Researcher: Which surface of the target does the binder cover? The target is a hemerythrin from Ferrovibrio sp., possibly just one domain, and the binder is a nanobody.

Target: MNSMTMCRCATLETIDVRFLAQGIRNALILGNTVRLMPGQAFLFVSDRDPKPFFYQLKNGFPGIFRWDYLGQGPDIWQICITRIAT

Starting nanobody: QVQLQESGGGLVQAGGSLRLSCAASGSISSINVMGWYRQAPGKQRELLASIDNDGYIIYADSVKDRFTISRDNAKNTVYLQINSLKPEDTAVYYCNSLQLDWDGDLVNYWGQGTQVTVSS

Structure prediction before any mutation:
Amino acid sequence: MNSMTMCRCATLETIDVRFLAQGIRNALILGNTVRLMPGQAFLFVSDRDPKPFFYQLKNGFPGIFRWDYLGQGPDIWQICITRIAT
Amino acid sequence: QVQLQESGGGLVQAGGSLRLSCAASGSISSINVMGWYRQAPGKQRELLASIDNDGYIIYADSVKDRFTISRDNAKNTVYLQINSLKPEDTAVYYCNSLQLDWDGDLVNYWGQGTQVTVSS
């Protein structure tokens, strides 16, 4: 784990989407992401790699959000999404 | 599945204002984020403002004091009021809709763009 890129999510709310259908989990993640204030972050926990979701998010919001993998599976994926402070 | 049509661009003097419109049609999801972007020649496309279906707004810092985004959900239309225009605002302005499709996948839709040209 790179300490310079360490997500501040340890003190923020964690959203566990492992038991949700894909549409519900993606809606929840999107809603929480677009409501982040600059510098804020949240952690979500998934049972699959959300990489396709993040590519679409990056295409729609270039330079606005950053995500960091804190756990990379295979069973548990932990991702911190941060609204970049400008 | 979703079509976006921008309008309201044109030639304007520095200090002037324009109101851009983006009408969405087709199979529009109830969960979406619509936004405005611009791309000047030789530059990368940049986000200006976005608004989700609940009215939550993001502005880029470079424009937050001059630009205002709004939406009319009944017309599936998003607007960008662009004030105090400067020659450096000259660009093609694009509408985007980031939607969850009926399978739950996130999909970007882009408009064709509308030209804004600001003369000094």

Modeller: It covers a mostly helical patch, including target A27, L30, V34, R35, F53, Q56 and G60, with loop residues F61 and I64 and strand residue R83 alongside. Numbering runs sequentially along each chain, without an antibody scheme. All structures and outcomes here are computed, and none is measured.

Researcher: The first trial is L106Y, in the binder's CDR3. What happens?

Modeller: Predicted binding is weaker. Leucine packs against target F53 and Q56 in the parent sequence, the best design so far. With the larger, more polar tyrosine, the binder has no reliable placement, so new contacts can't be read.

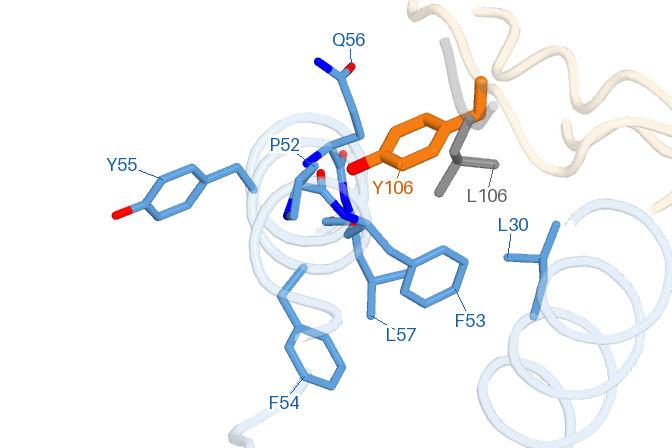
L106Y overlaid on the parent's pose near target F53 and Q56, with the old side chain gray, the new one orange and target residues blue. Throughout, dashed lines are the polar contacts of just the one model drawn; the text follows the consensus of the predictions, so the two can differ.

Researcher: What about L106V?

Modeller: It is also predicted to weaken binding, and the pose is again uncertain. Valine is hydrophobic but shorter, and may not reach target F53 and Q56.

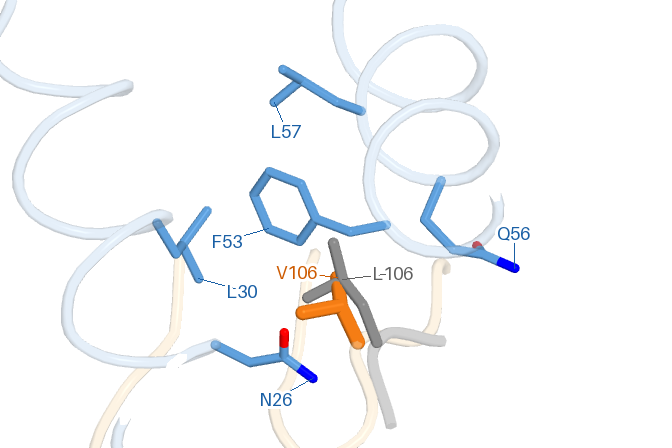
L106V beside target L30, F53 and Q56.

Researcher: And L106S?

Modeller: The binder is predicted to bind worse, with no dependable pose. Small, polar serine presumably can't replace leucine's packing against target F53. Leucine stays.

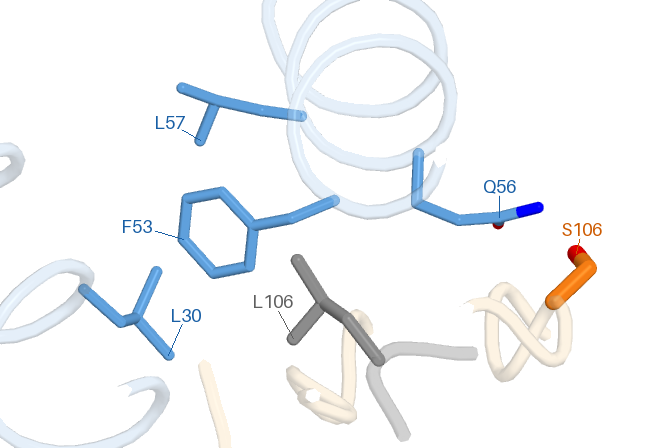
L106S overlaid on the parent's pose near target F53 and Q56.

Researcher: What does N108T do, further along CDR3?

Modeller: It is predicted to strengthen binding, and is carried forward. Threonine keeps asparagine's hydrogen bonds to target Q56 and its packing on N59, and adds G60. Binder Y37, N96 and L98 gain contacts with target P62, G60 and L57, respectively, suggesting a snugger fit.

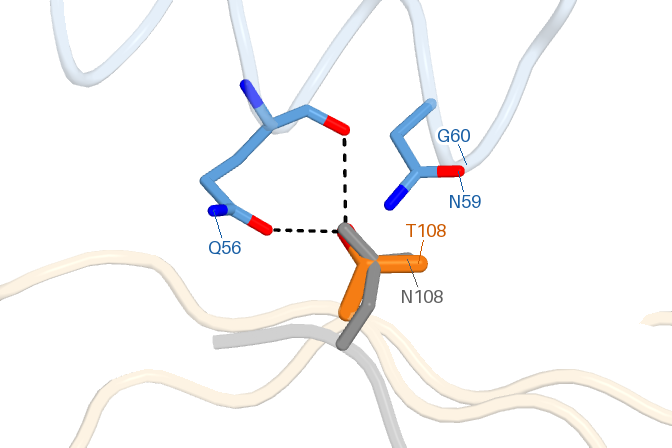
N108T with target Q56, N59 and G60.

Researcher: How does I31Y fare in CDR1?

Modeller: Predicted binding is stronger, so it joins the parent sequence. Isoleucine meets only target A27, while tyrosine also covers L30 and G31. Glycine has no side chain, which probably lets the ring lie against the helix. Binder L98 trades target L57 for L30, and binder T108 leaves G60.

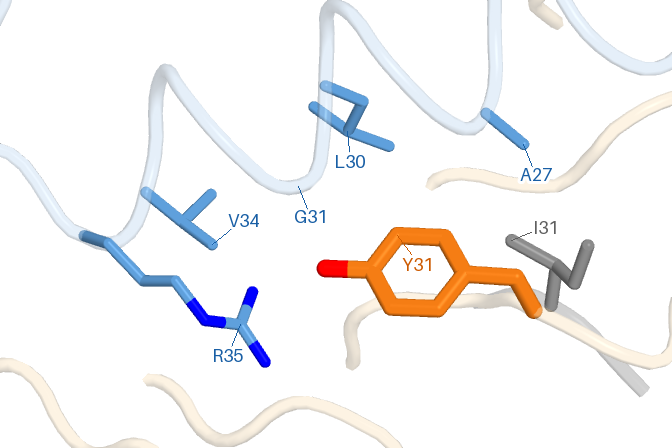
I31Y with target A27, L30 and G31.

Researcher: And L100Y, in CDR3?

Modeller: That change is predicted to be harmful. Leucine rests on target N26 and A27, but tyrosine keeps only A27, and binder D105 loses its hydrogen bond to target Q22. The ring may unsettle the loop.

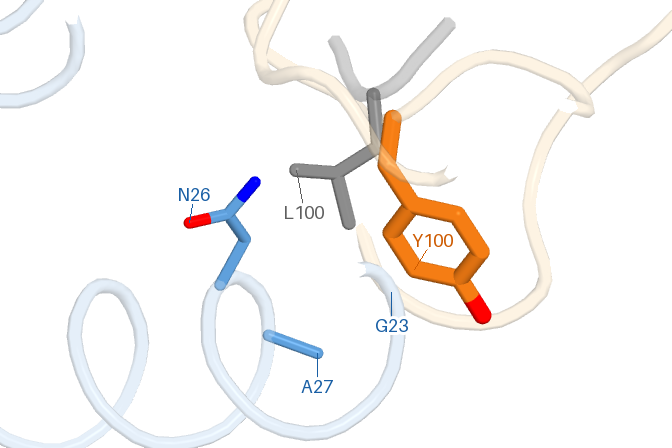
L100Y with target G23, N26 and A27.

Researcher: What comes of pairing Y31W with D103H in CDR3?

Modeller: Predicted binding is much weaker. Tryptophan keeps target L30 and G31 but loses A27. Histidine, like the aspartate it replaces, only grazes target Q22 and G23. Either the bulkier ring or the lost charge could be responsible.

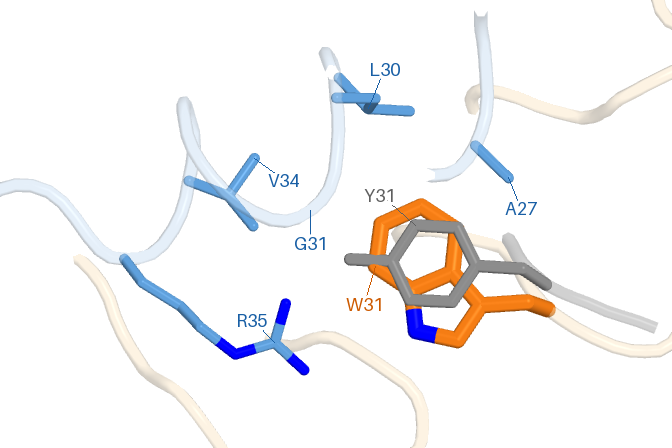
Y31W with target A27, L30 and G31.

Researcher: What about L106F?

Modeller: It is predicted to destabilize the complex greatly. Phenylalanine retains target F53 and Q56 and adds N26, A27 and L30, but binder L100 loses N26 and A27. The ring seems to displace its neighbour. With smaller and larger replacements all faring worse, this site appears to favor leucine's shape.

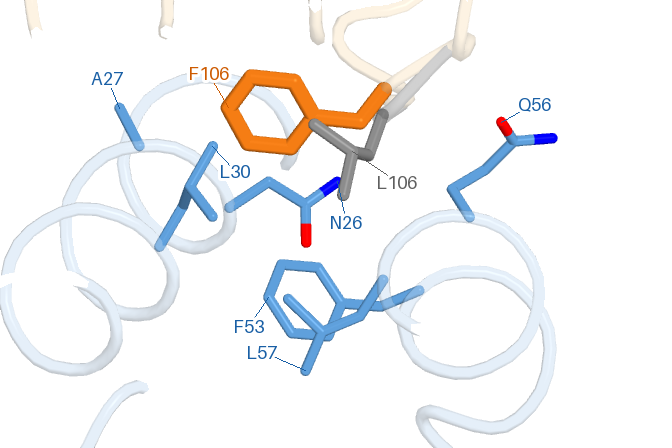
L106F with target N26, A27, L30, F53 and Q56.

Researcher: How do Y56F in CDR2 and L98F in CDR3 do together?

Modeller: They are predicted to weaken binding. Binder position 56 still packs on target R35, while position 98 keeps target G60 and F61 but loses L30. Binder V33 shifts from target F61 to V34, and binder L47 picks up F61. Losing L30 may matter, but this trial can't separate the changes.

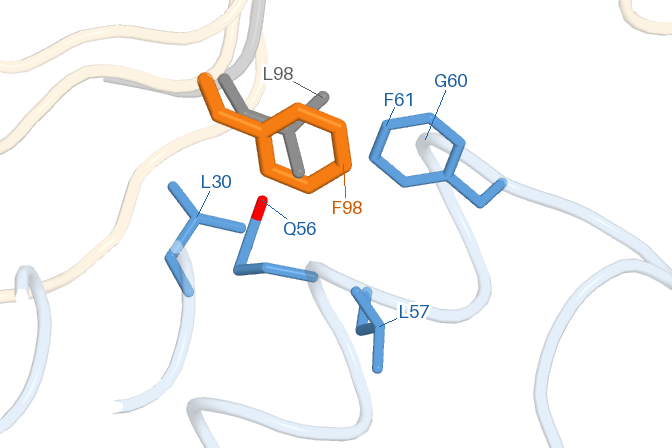
L98F with target L30, G60 and F61.

Researcher: And Y31L?

Modeller: The binder is predicted to bind far worse. Leucine touches target A27 and L30 but not G31, and binder L98 loses L30. A new hydrogen bond from binder Y56 to the target's R35 backbone doesn't compensate. Like isoleucine, leucine lacks the flat face that seems to suit this spot.

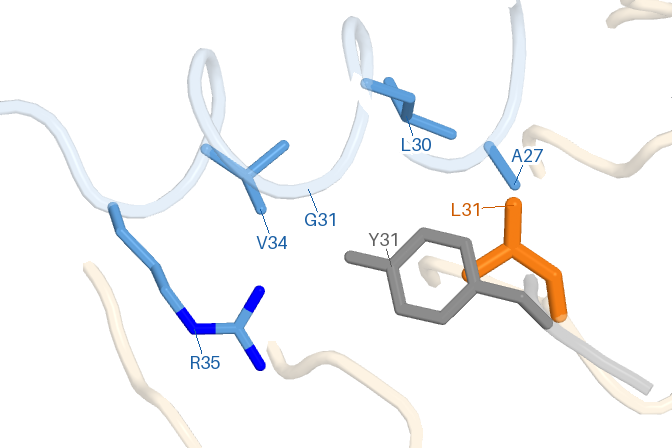
Y31L with target A27, L30 and G31.

Researcher: What about I58L in CDR2 with L100H?

Modeller: The pair is predicted to be harmful. Position 58 still meets target R83, and position 100 still meets target N26 and A27. Binder V33 gains target V34, but binder D105 loses its bond to Q22. That echoes L100Y and hints that rings at 100 disturb the loop, though I58L may contribute.

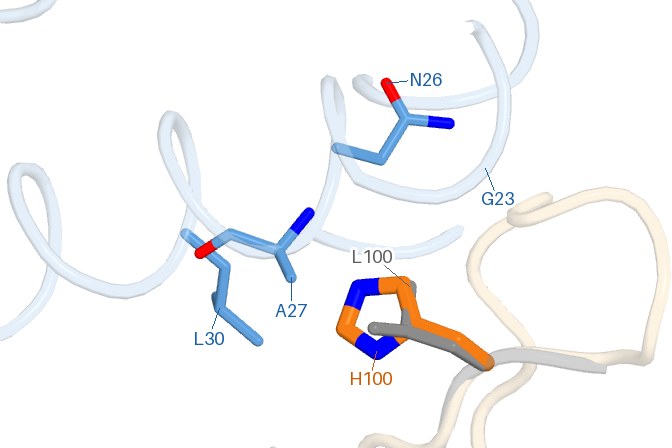
L100H with target G23, N26 and A27.

Researcher: What happens when L98F comes with T108W?

Modeller: Predicted binding is much stronger, and both changes enter the parent sequence. Position 98 keeps target L30 and F61 and swaps G60 for Q56. Tryptophan gives up threonine's hydrogen bonds to target Q56 and contact with N59, and lies on G60 and F61. Around them, binder L47 gains target F61, V33 moves from F61 to V34, Y37 moves from P62 to G60, and Y31 loses A27.

Aromatic packing around target F61 plausibly outweighs the lost hydrogen bonds. L98F fares worse in its earlier pairing, so context seems to matter, and neither change can take the credit alone.

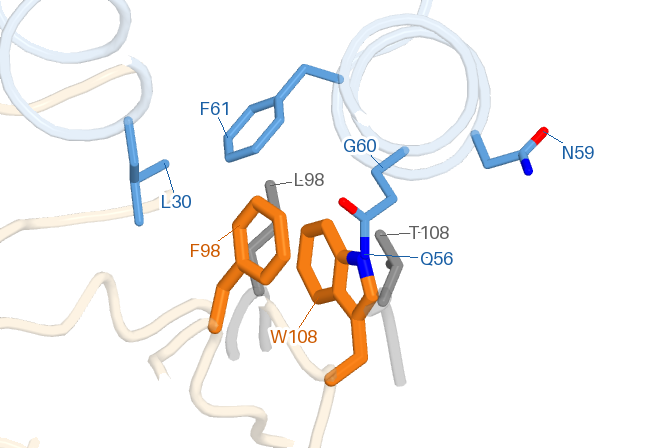
L98F and T108W with target L30, Q56, G60 and F61.

Researcher: What does D52S do in CDR2?

Modeller: It is predicted to be harmless, with no gain, so aspartate stays. The salt bridge to target R35 goes, serine just brushes V34, and binder S50 loses target F61. New packing by binder Y31 on target V34 and R35, and by L100 on N26, may offset that.

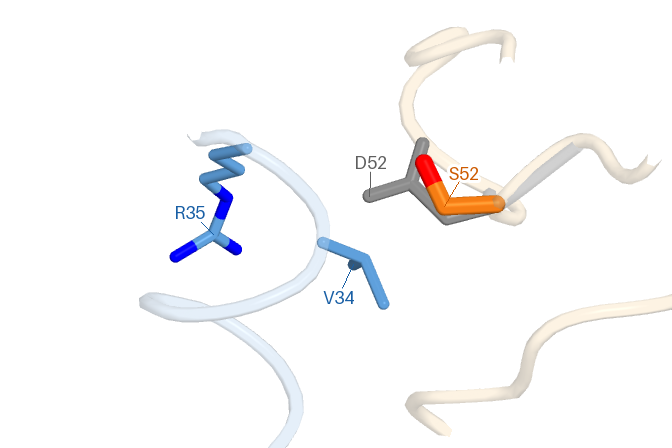
D52S with target V34 and R35.

Researcher: And Y56I with W102F in CDR3?

Modeller: Predicted binding is about the same, and neither is kept. Isoleucine packs on target R35 as tyrosine does, and neither ring at 102 touches the target consistently. Binder Y31 gains target R35 and L100 gains N26, without evident benefit.

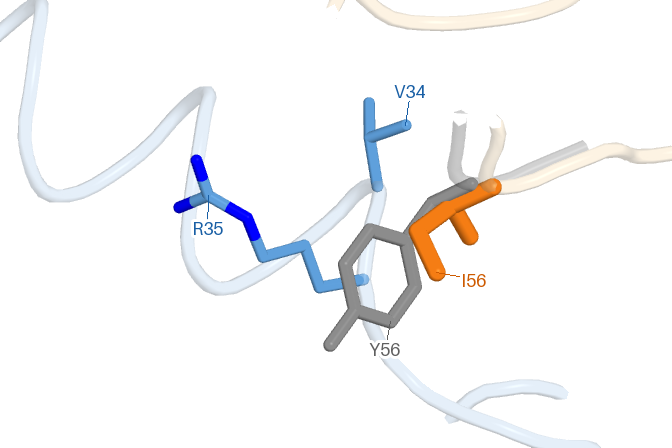
Y56I with target V34 and R35.

Researcher: How about D54L, in CDR2?

Modeller: It leaves predicted binding essentially unchanged and isn't adopted. Leucine makes no lasting contact, and the salt bridges from binder D54 and D52 to target R35 disappear. They may be worth little because charged groups also interact well with water.

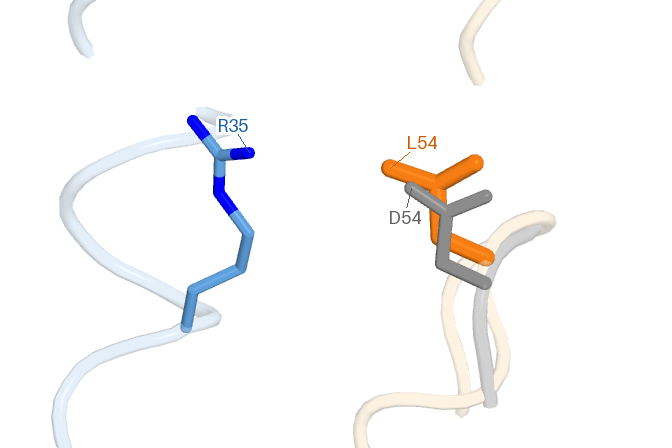
D54L beside target R35.

Researcher: And I58E?

Modeller: It is predicted to destabilize the complex severely, leaving no trustworthy pose. In the current parent sequence, isoleucine packs against target F61, I64, F65 and R83. Glutamate could in principle pair with the arginine, but burying a charge among those hydrophobic residues is probably too costly.

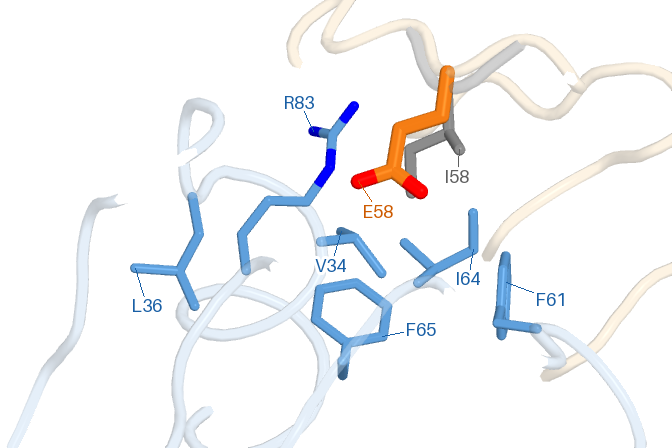
I58E overlaid on the parent's pose near target F61, I64, F65 and R83.

Researcher: What does Y56F do by itself?

Modeller: It is predicted to make no real difference, so tyrosine stays. Phenylalanine still packs on target R35, suggesting the hydroxyl is dispensable in this parent sequence.

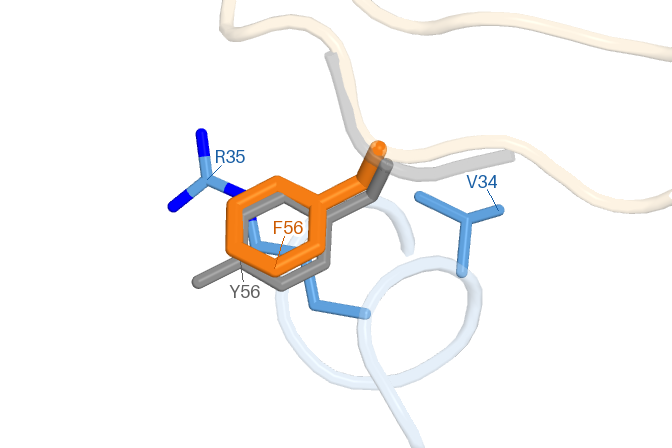
Y56F with target V34 and R35.

Researcher: Which design is best overall?

Modeller: The one carrying I31Y, L98F and N108W, the last by way of threonine. It is predicted to bind far better than the start, with a confidently modelled interface.

Final nanobody: QVQLQESGGGLVQAGGSLRLSCAASGSISSYNVMGWYRQAPGKQRELLASIDNDGYIIYADSVKDRFTISRDNAKNTVYLQINSLKPEDTAVYYCNSFQLDWDGDLVWYWGQGTQVTVSS

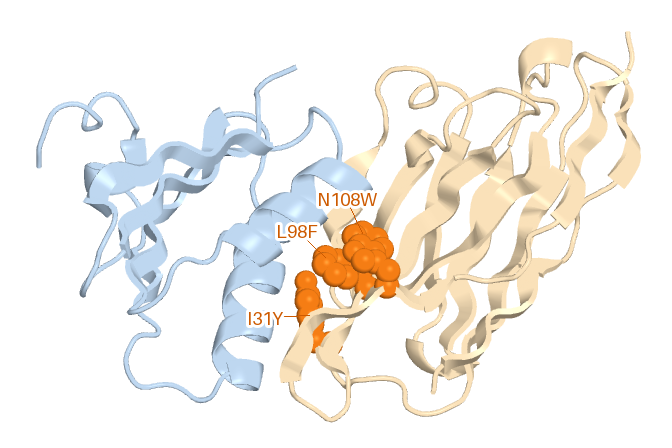
The final complex, with the target pale blue, the binder pale orange and side chains that differ from the start as orange spheres.

Researcher: So what does this target want from a binder?

Modeller: The predictions favor close hydrophobic packing around target L30, F53 and F61. That means binder tyrosine at 31 over target L30 and G31, phenylalanine at 98 together with tryptophan at 108 around F61, leucine at 106 against F53, and isoleucine at 58 against F61, I64 and F65. The binder positions facing target R35, namely 52, 54 and 56, look tolerant.

The predictions argue against a negative charge at binder 58, aliphatic residues at 31, larger or smaller side chains at 106, and probably rings at 100. Extra contacts seem to help only when they leave the neighbouring residues well seated.